The target is a bacterial protein containing a ParE-like toxin domain of a type II toxin-antitoxin system.

Target sequence: MKIFQMMRFKNYAKKLPRHFQQVVLDAVEDIMANPDAGELKKGDLAGFRVHKFTMGRQLILMAYKVENDSLVLYQAGPHENFYKNLKRYLKEIGG

Starting minibinder: QTIDIEVDENEDFVSILRRVYKKAKSSTSPSLYRFRKNDYYFYVYYNPIGDIYLVFPSKDDGDDEEYEEFLEEIEEIEEELEELLELLEQ

Predicted starting complex, target first:
Amino acid sequence: MKIFQMMRFKNYAKKLPRHFQQVVLDAVEDIMANPDAGELKKGDLAGFRVHKFTMGRQLILMAYKVENDSLVLYQAGPHENFYKNLKRYLKEIGG
Amino acid sequence: QTIDIEVDENEDFVSILRRVYKKAKSSTSPSLYRFRKNDYYFYVYYNPIGDIYLVFPSKDDGDDEEYEEFLEEIEEIEEELEELLELLEQ
């Protein structure tokens, strides 16, 4: 599985305390083992999957694309404003 | 030092990244790729030691503060991987 990290995803992960960085890594490994685990999105987010996991006492979402053997990690963060922020990001980089 | 990748206007983003992988996987040293899609330049950093791909969308083709942050992240990755490589060679 080839893993590409968008800089936005990397910036989120690196700012976390180390024990939370491991939680995020574990979540990435979970979707590597089962790429279809994330909920497939529709509409403006067609083609994206969103995986949810608990970090501390907080629900974290992770947006990604998978195609064949390639996994692209776009964004991680709490549920609040997650989709709004993701849609804005994609509009900026996608045109 | 940056390797330019030519892309078609309608080429899917993930498909472009797969082409970068095919070109990068034979490299034995860190490499940096660039392509233009929509109004953005995308930089893809590859490091073979950890099989790492980092993707940075740049509005102004490397002329902004975020690009400097991207370069700093690359340096941090290379330092971490050099430390790992030294441990494995013991």

All structures and binding outcomes here are computational predictions, not measurements.

The first step makes the change E69V in the binder's second helix, where the glutamate only grazes target M7. Predicted affinity falls sharply, and the variant cannot be placed reliably on the target. So slight a contact does not explain this, though valine's poor fit in helices may contribute. The starting design remains the template, the best design so far, on which each new change is made.

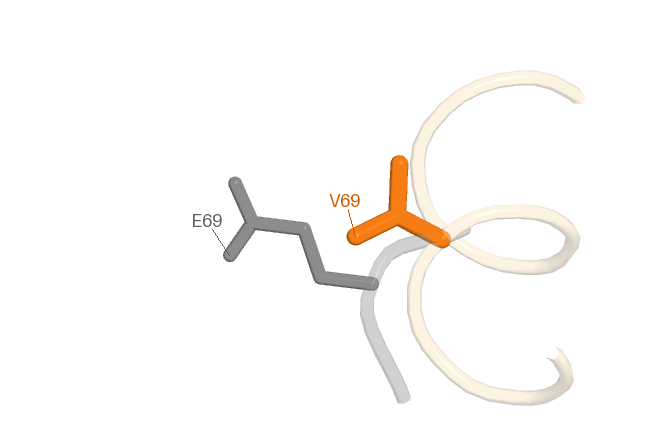
E69V overlaid on the template's pose, with the old side chain gray and the new one orange; target residues, blue in other close-ups, are too distant to appear. Only one of the repeated predictions is pictured each time, with dashes for its possible hydrogen bonds; the discussion ignores those that don't recur across predictions.

N38Y alters a binder loop residue that rests against target G94 and hydrogen-bonds to its backbone. The variant is predicted to bind much worse. Tyrosine touches target G94 and G95, but the hydrogen bond disappears and the binder shifts. A small amide probably suits this exposed backbone better than a bulky ring, and N38 stays.

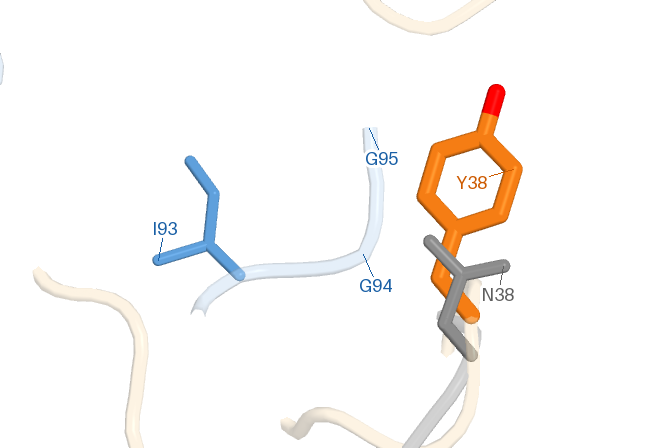
N38Y beside target I93, G94 and G95.

In the binder's first helix, R18D replaces an arginine lying against target N68 and S70. The modelled interaction gets stronger. Aspartate hydrogen-bonds to S70, and elsewhere binder V44 meets target F4. A short hydrogen-bond acceptor seems to fit this polar patch better than a long, positive side chain. R18D enters the template.

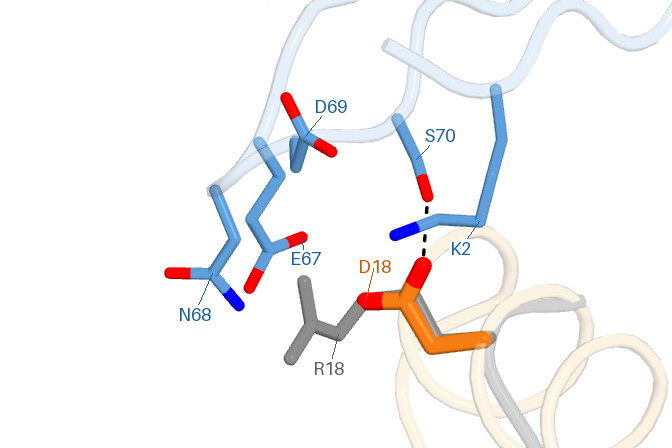
R18D with target K2 and E67 through S70.

One helical turn along, Y21R changes a tyrosine that contacts only target K2. This is expected to enhance affinity, and it is carried forward. Arginine reaches target K2, F4, D69 and S70, hydrogen-bonding to the last, while binder S15 and D18 gain hydrogen bonds to target E67 and N68, respectively. This wider polar network apparently outweighs a lost salt bridge between binder E76 and target K14, and the new closeness of D18 to the like charge of E67.

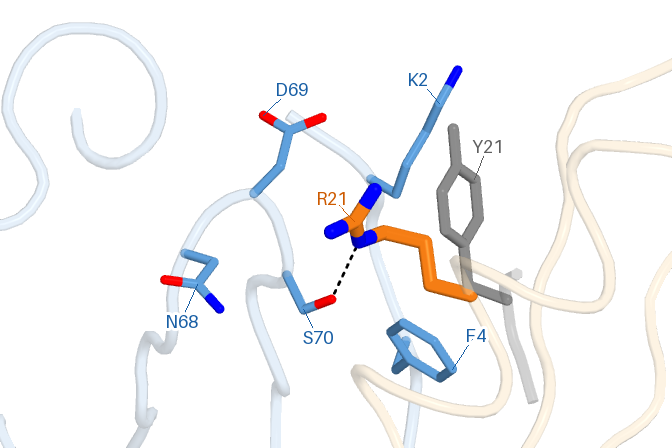
Y21R among target K2, F4, N68, D69 and S70.

Y53F removes a hydroxyl from the binder's fourth strand, where tyrosine covers target K2, I3 and F4 and pairs its backbone with Q5. Predicted binding is essentially unchanged. Phenylalanine keeps all these contacts, suggesting that the hydroxyl adds little. The template retains Y53.

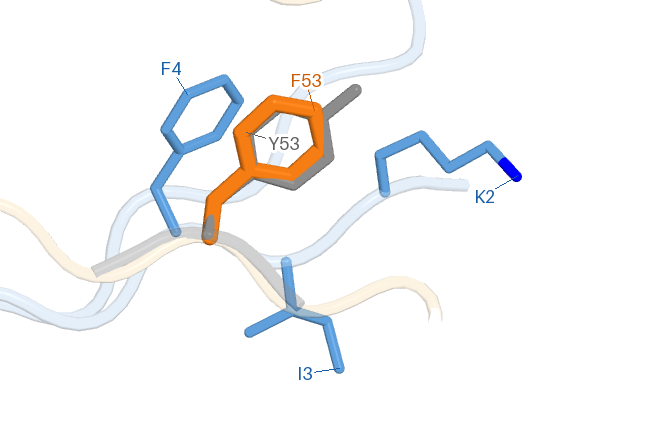
Y53F against target K2, I3 and F4.

Next door, I52S changes a binder residue with no persistent target contact. The result is a predicted loss, so I52 stays. Serine touches target I3, and binder Y53 gains a backbone hydrogen bond there, but binder D18 loses its hold on target N68. Isoleucine may help by supporting the binder's own strand.

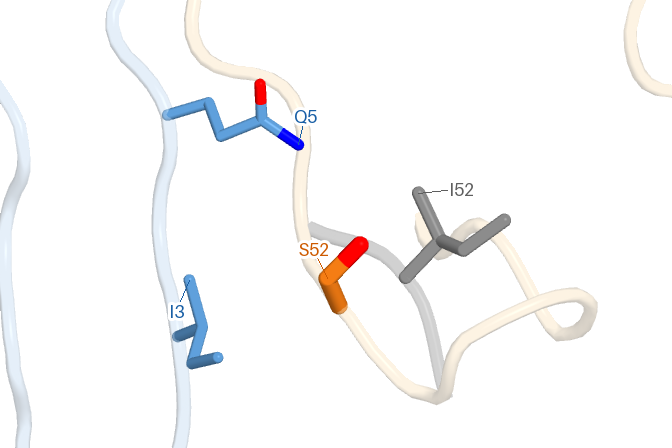
I52S near target I3 and Q5.

F42M, in the binder's third strand, replaces a ring that sits against target I93. The modelled interaction gets weaker, and the change is dropped. Methionine scarcely reaches I93; a flexible chain probably offers the isoleucine a poorer surface than a broad, rigid ring.

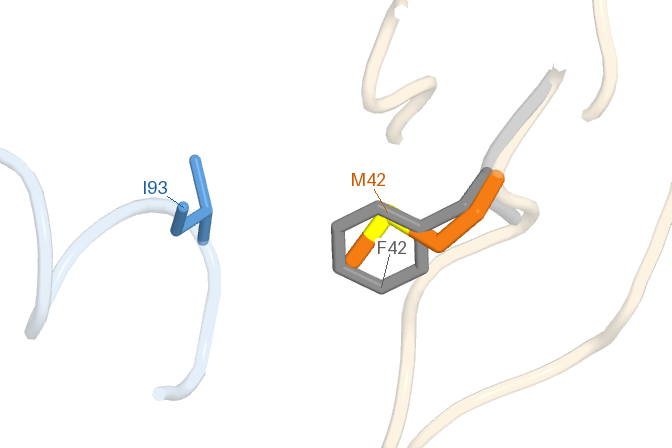
F42M and target I93.

The next step combines F42Y/Y53F, altering the binder rings that meet target I93 and target K2 through F4, respectively. Predicted affinity holds about level, and the template is unchanged. Y42 hydrogen-bonds to the backbone of I93 and F53 adds a backbone bond to target I3, while binder N38 loses its bond to target G94. Since Y53F alone is neutral, position 42 appears to accept either ring.

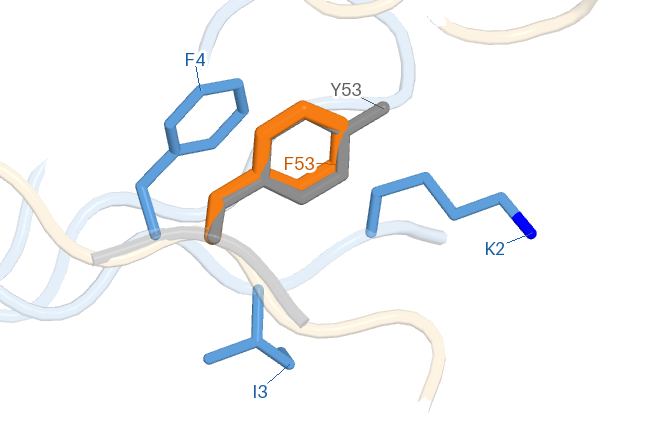
Y53F, from F42Y/Y53F, with target K2, I3 and F4.

Y40F/Y53I changes two binder tyrosines. Y40 contacts target E92 and I93 and hydrogen-bonds to the E92 backbone; Y53 lies along target K2 through F4. The pair brings a large predicted loss and is discarded. F40 stays in contact but cannot make the hydrogen bond, I53 no longer touches target I3, and the first helix loses bonds to target E67 and N68. Either change could be responsible.

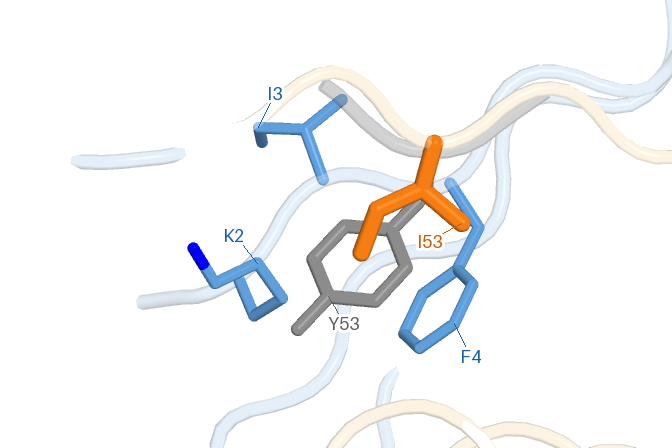
Y53I beside target K2, I3 and F4.

S31T/F56L pairs a change in the binder's second strand, where serine has no lasting target contact, with one in the fourth, where phenylalanine touches target M7. Predicted affinity rises, and both join the template. T31 still makes no stable contact, L56 stays against M7, and binder F70 now meets M7 too. The smaller leucine may make room for F70, or threonine may stabilize its strand; this step cannot separate the two.

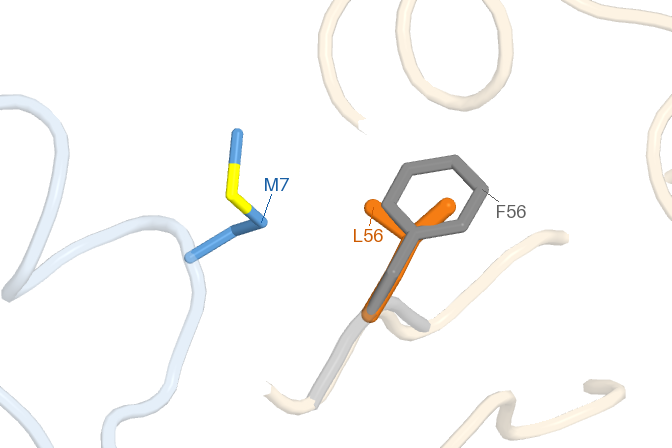
F56L next to target M7.

L17F/F42L exchanges two hydrophobic side chains of the binder: L17 rests on target F4 and V72, and F42 on target I93. The modelled interaction gets much weaker, so neither is kept. F17 retains its partners, but L42 loses I93, and binder F13 trades target M6 and Y74 for I93. Crowding at 17 and the missing ring at 42 are both plausible causes.

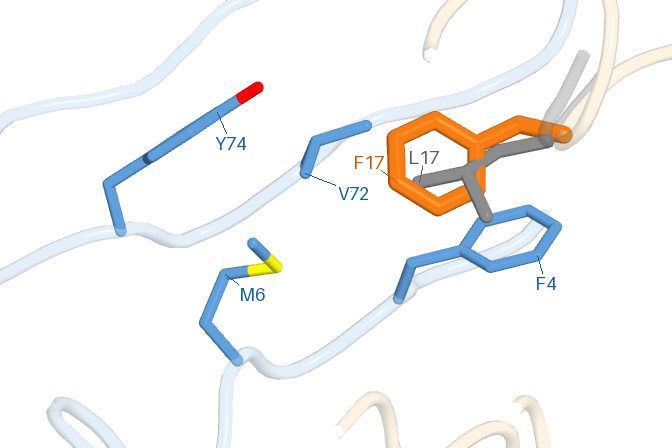
L17F among target F4, M6, V72 and Y74.

Y40H replaces the binder tyrosine that touches target E92 and I93 and bonds to the E92 backbone. The variant is predicted to bind about equally well, and Y40 stays. Histidine preserves the hydrogen bond and the I93 contact, while binder E69 gains a bond to target N11. A different ring able to donate a hydrogen bond seems to do the same job.

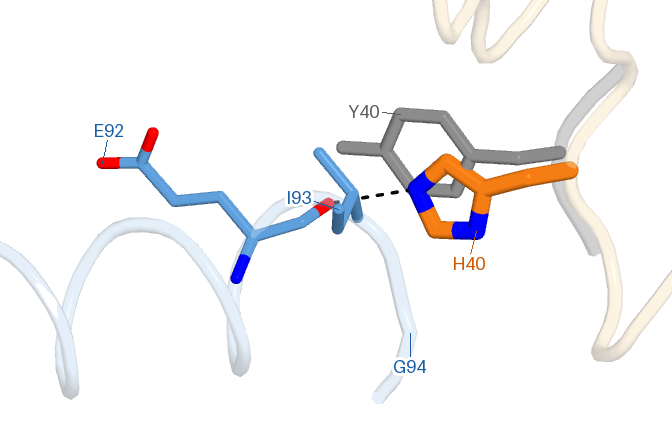
Y40H with target E92, I93 and G94.

L17E puts a carboxylate where the binder's leucine meets target F4 and V72. This is expected to reduce affinity greatly and is not adopted. No dependable bound arrangement emerges, probably because burying a charge against these nonpolar side chains strips away its water without supplying a partner.

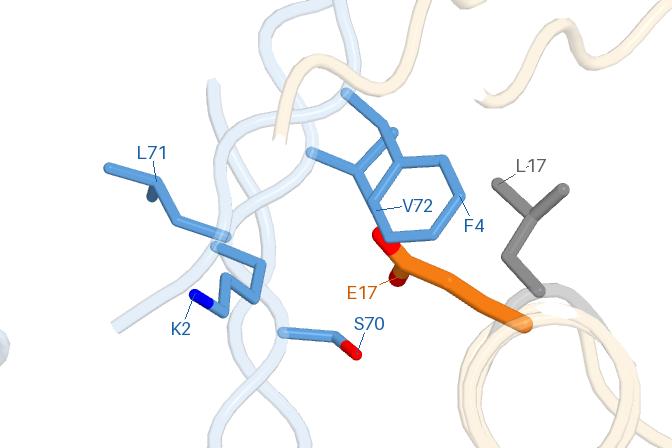
L17E overlaid on the template's pose, near target K2, F4, S70, L71 and V72.

F42K/Y53R substitutes positive side chains for the binder rings facing target I93 and target K2 through F4. Predicted affinity falls steeply, leaving the template as it is. The complex is too uncertain to assign contacts. Both aromatic surfaces are gone, and R53 may repel K2, but the individual effects are unknown.

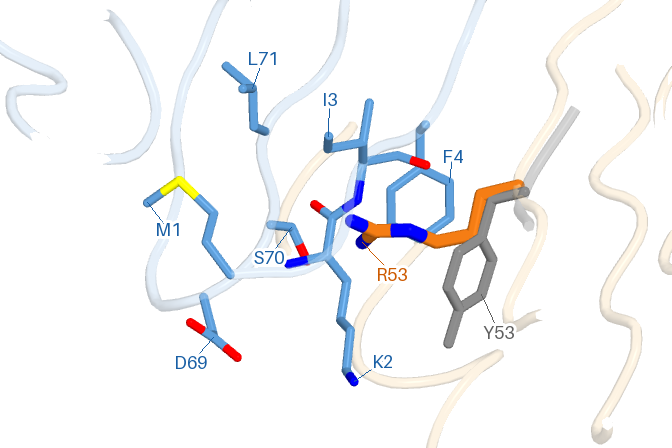
Y53R superimposed on the template's pose, with target M1 through F4 and D69 through L71.

D12M/D18G removes two binder aspartates near the negative charge of target E67; D18 also hydrogen-bonds to target N68 and S70. The variant is predicted to bind far worse, has no reliable placement, and is set aside. Any relief of repulsion may be outweighed by lost hydrogen bonds or by glycine loosening the helix, though D12M could also contribute.

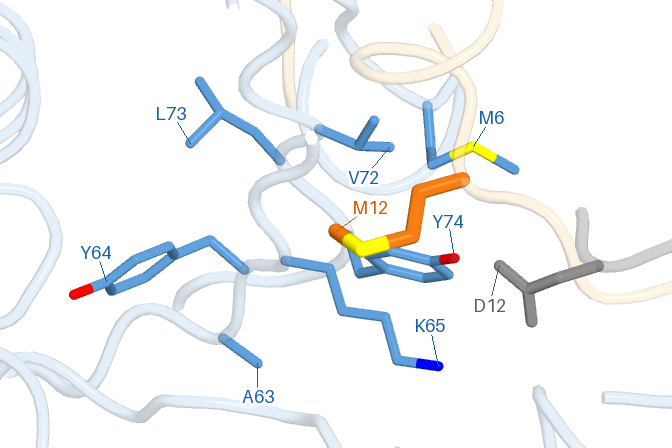
D12M laid over the template's pose, with target residues including M6, K65, V72 and Y74.

Y53N places a small amide where the binder's ring spans target K2, I3 and F4. A large predicted loss follows, with no convincing bound structure, and Y53 remains. Given that phenylalanine is tolerated, the ring is probably what matters, perhaps because it shelters the neighboring backbone pairing with target Q5.

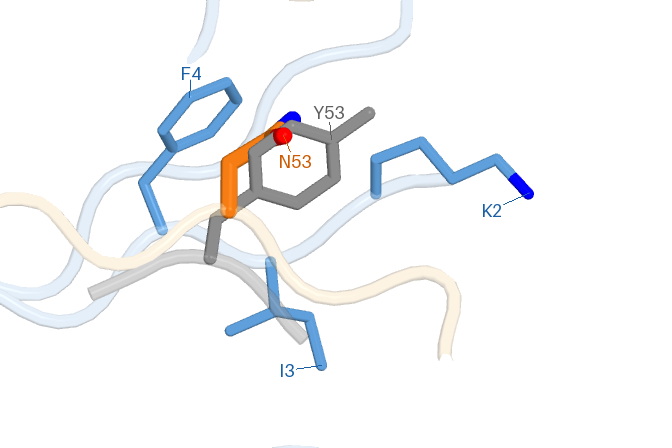
Y53N overlaid on the template's pose, beside target K2, I3 and F4.

R21F/Y40N changes the binder arginine that reaches target K2, F4, D69 and S70, along with the tyrosine on target E92 and I93. The modelled interaction becomes far weaker, and the pair is dropped. F21 touches only K2, N40 touches only I93, and binder D18 lets go of target N68. Hydrogen bonds vanish at both sites, so neither change can take the blame alone.

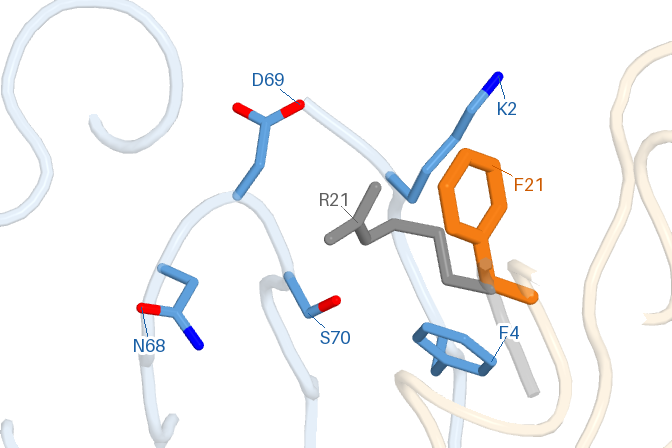
R21F among target K2, F4, N68, D69 and S70.

P57L alters a proline in the binder's fourth strand that contacts both target M6 and I93. Predicted affinity drops markedly, so P57 stays. Leucine touches target E92 instead, while binder Y40 and N38 lose their packing against target I93 and G94, respectively. The compact proline likely fits a space that leucine cannot occupy without disturbing its neighbors.

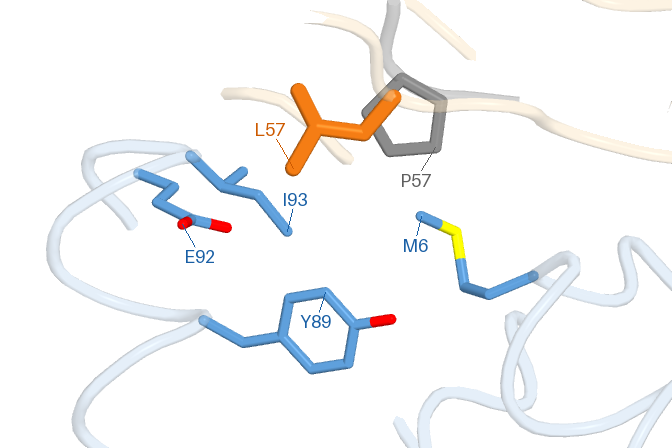
P57L with target M6, Y89, E92 and I93.

The best design overall carries R18D/Y21R/S31T/F56L. Its interface is modelled with confidence, and it is predicted to bind far better than the starting design.

Final sequence: QTIDIEVDENEDFVSILDRVRKKAKSSTSPTLYRFRKNDYYFYVYYNPIGDIYLVLPSKDDGDDEEYEEFLEEIEEIEEELEELLELLEQ

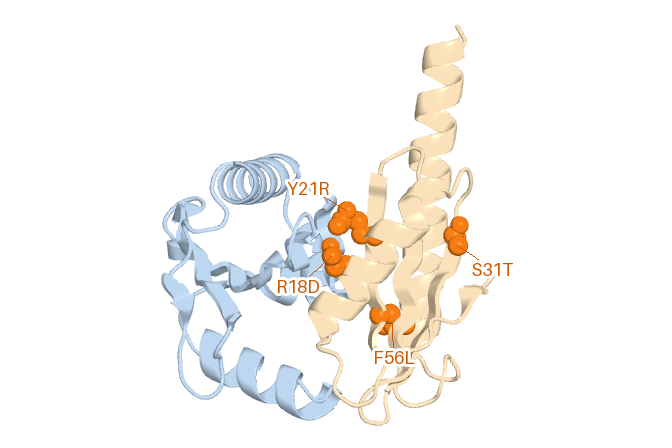
The final complex, with the target pale blue, the binder pale orange and side chains that differ from the start as orange spheres.

Against this target, the predictions favor a binder strand that pairs through positions 53 and 55 with the backbone of target Q5 and M7, surrounded by nonpolar packing. On the binder, that means tyrosine or phenylalanine at 53, leucine at 17 against target F4 and V72, an aromatic ring at 42 by target I93, and proline at 57. Leucine at 56, on target M7, is favored together with threonine at 31.

The edges favor hydrogen bonds: binder D18 and R21 facing target N68 through S70, binder N38 at the backbone of target G94, and tyrosine or histidine at binder position 40 for the backbone of target E92. The predictions argue against putting charge into the nonpolar contacts, giving up the rings at 42 and 53, or adding bulk at 38 and 57. They also caution that binder residues with little direct contact, such as I52 and E69, are not necessarily free to change.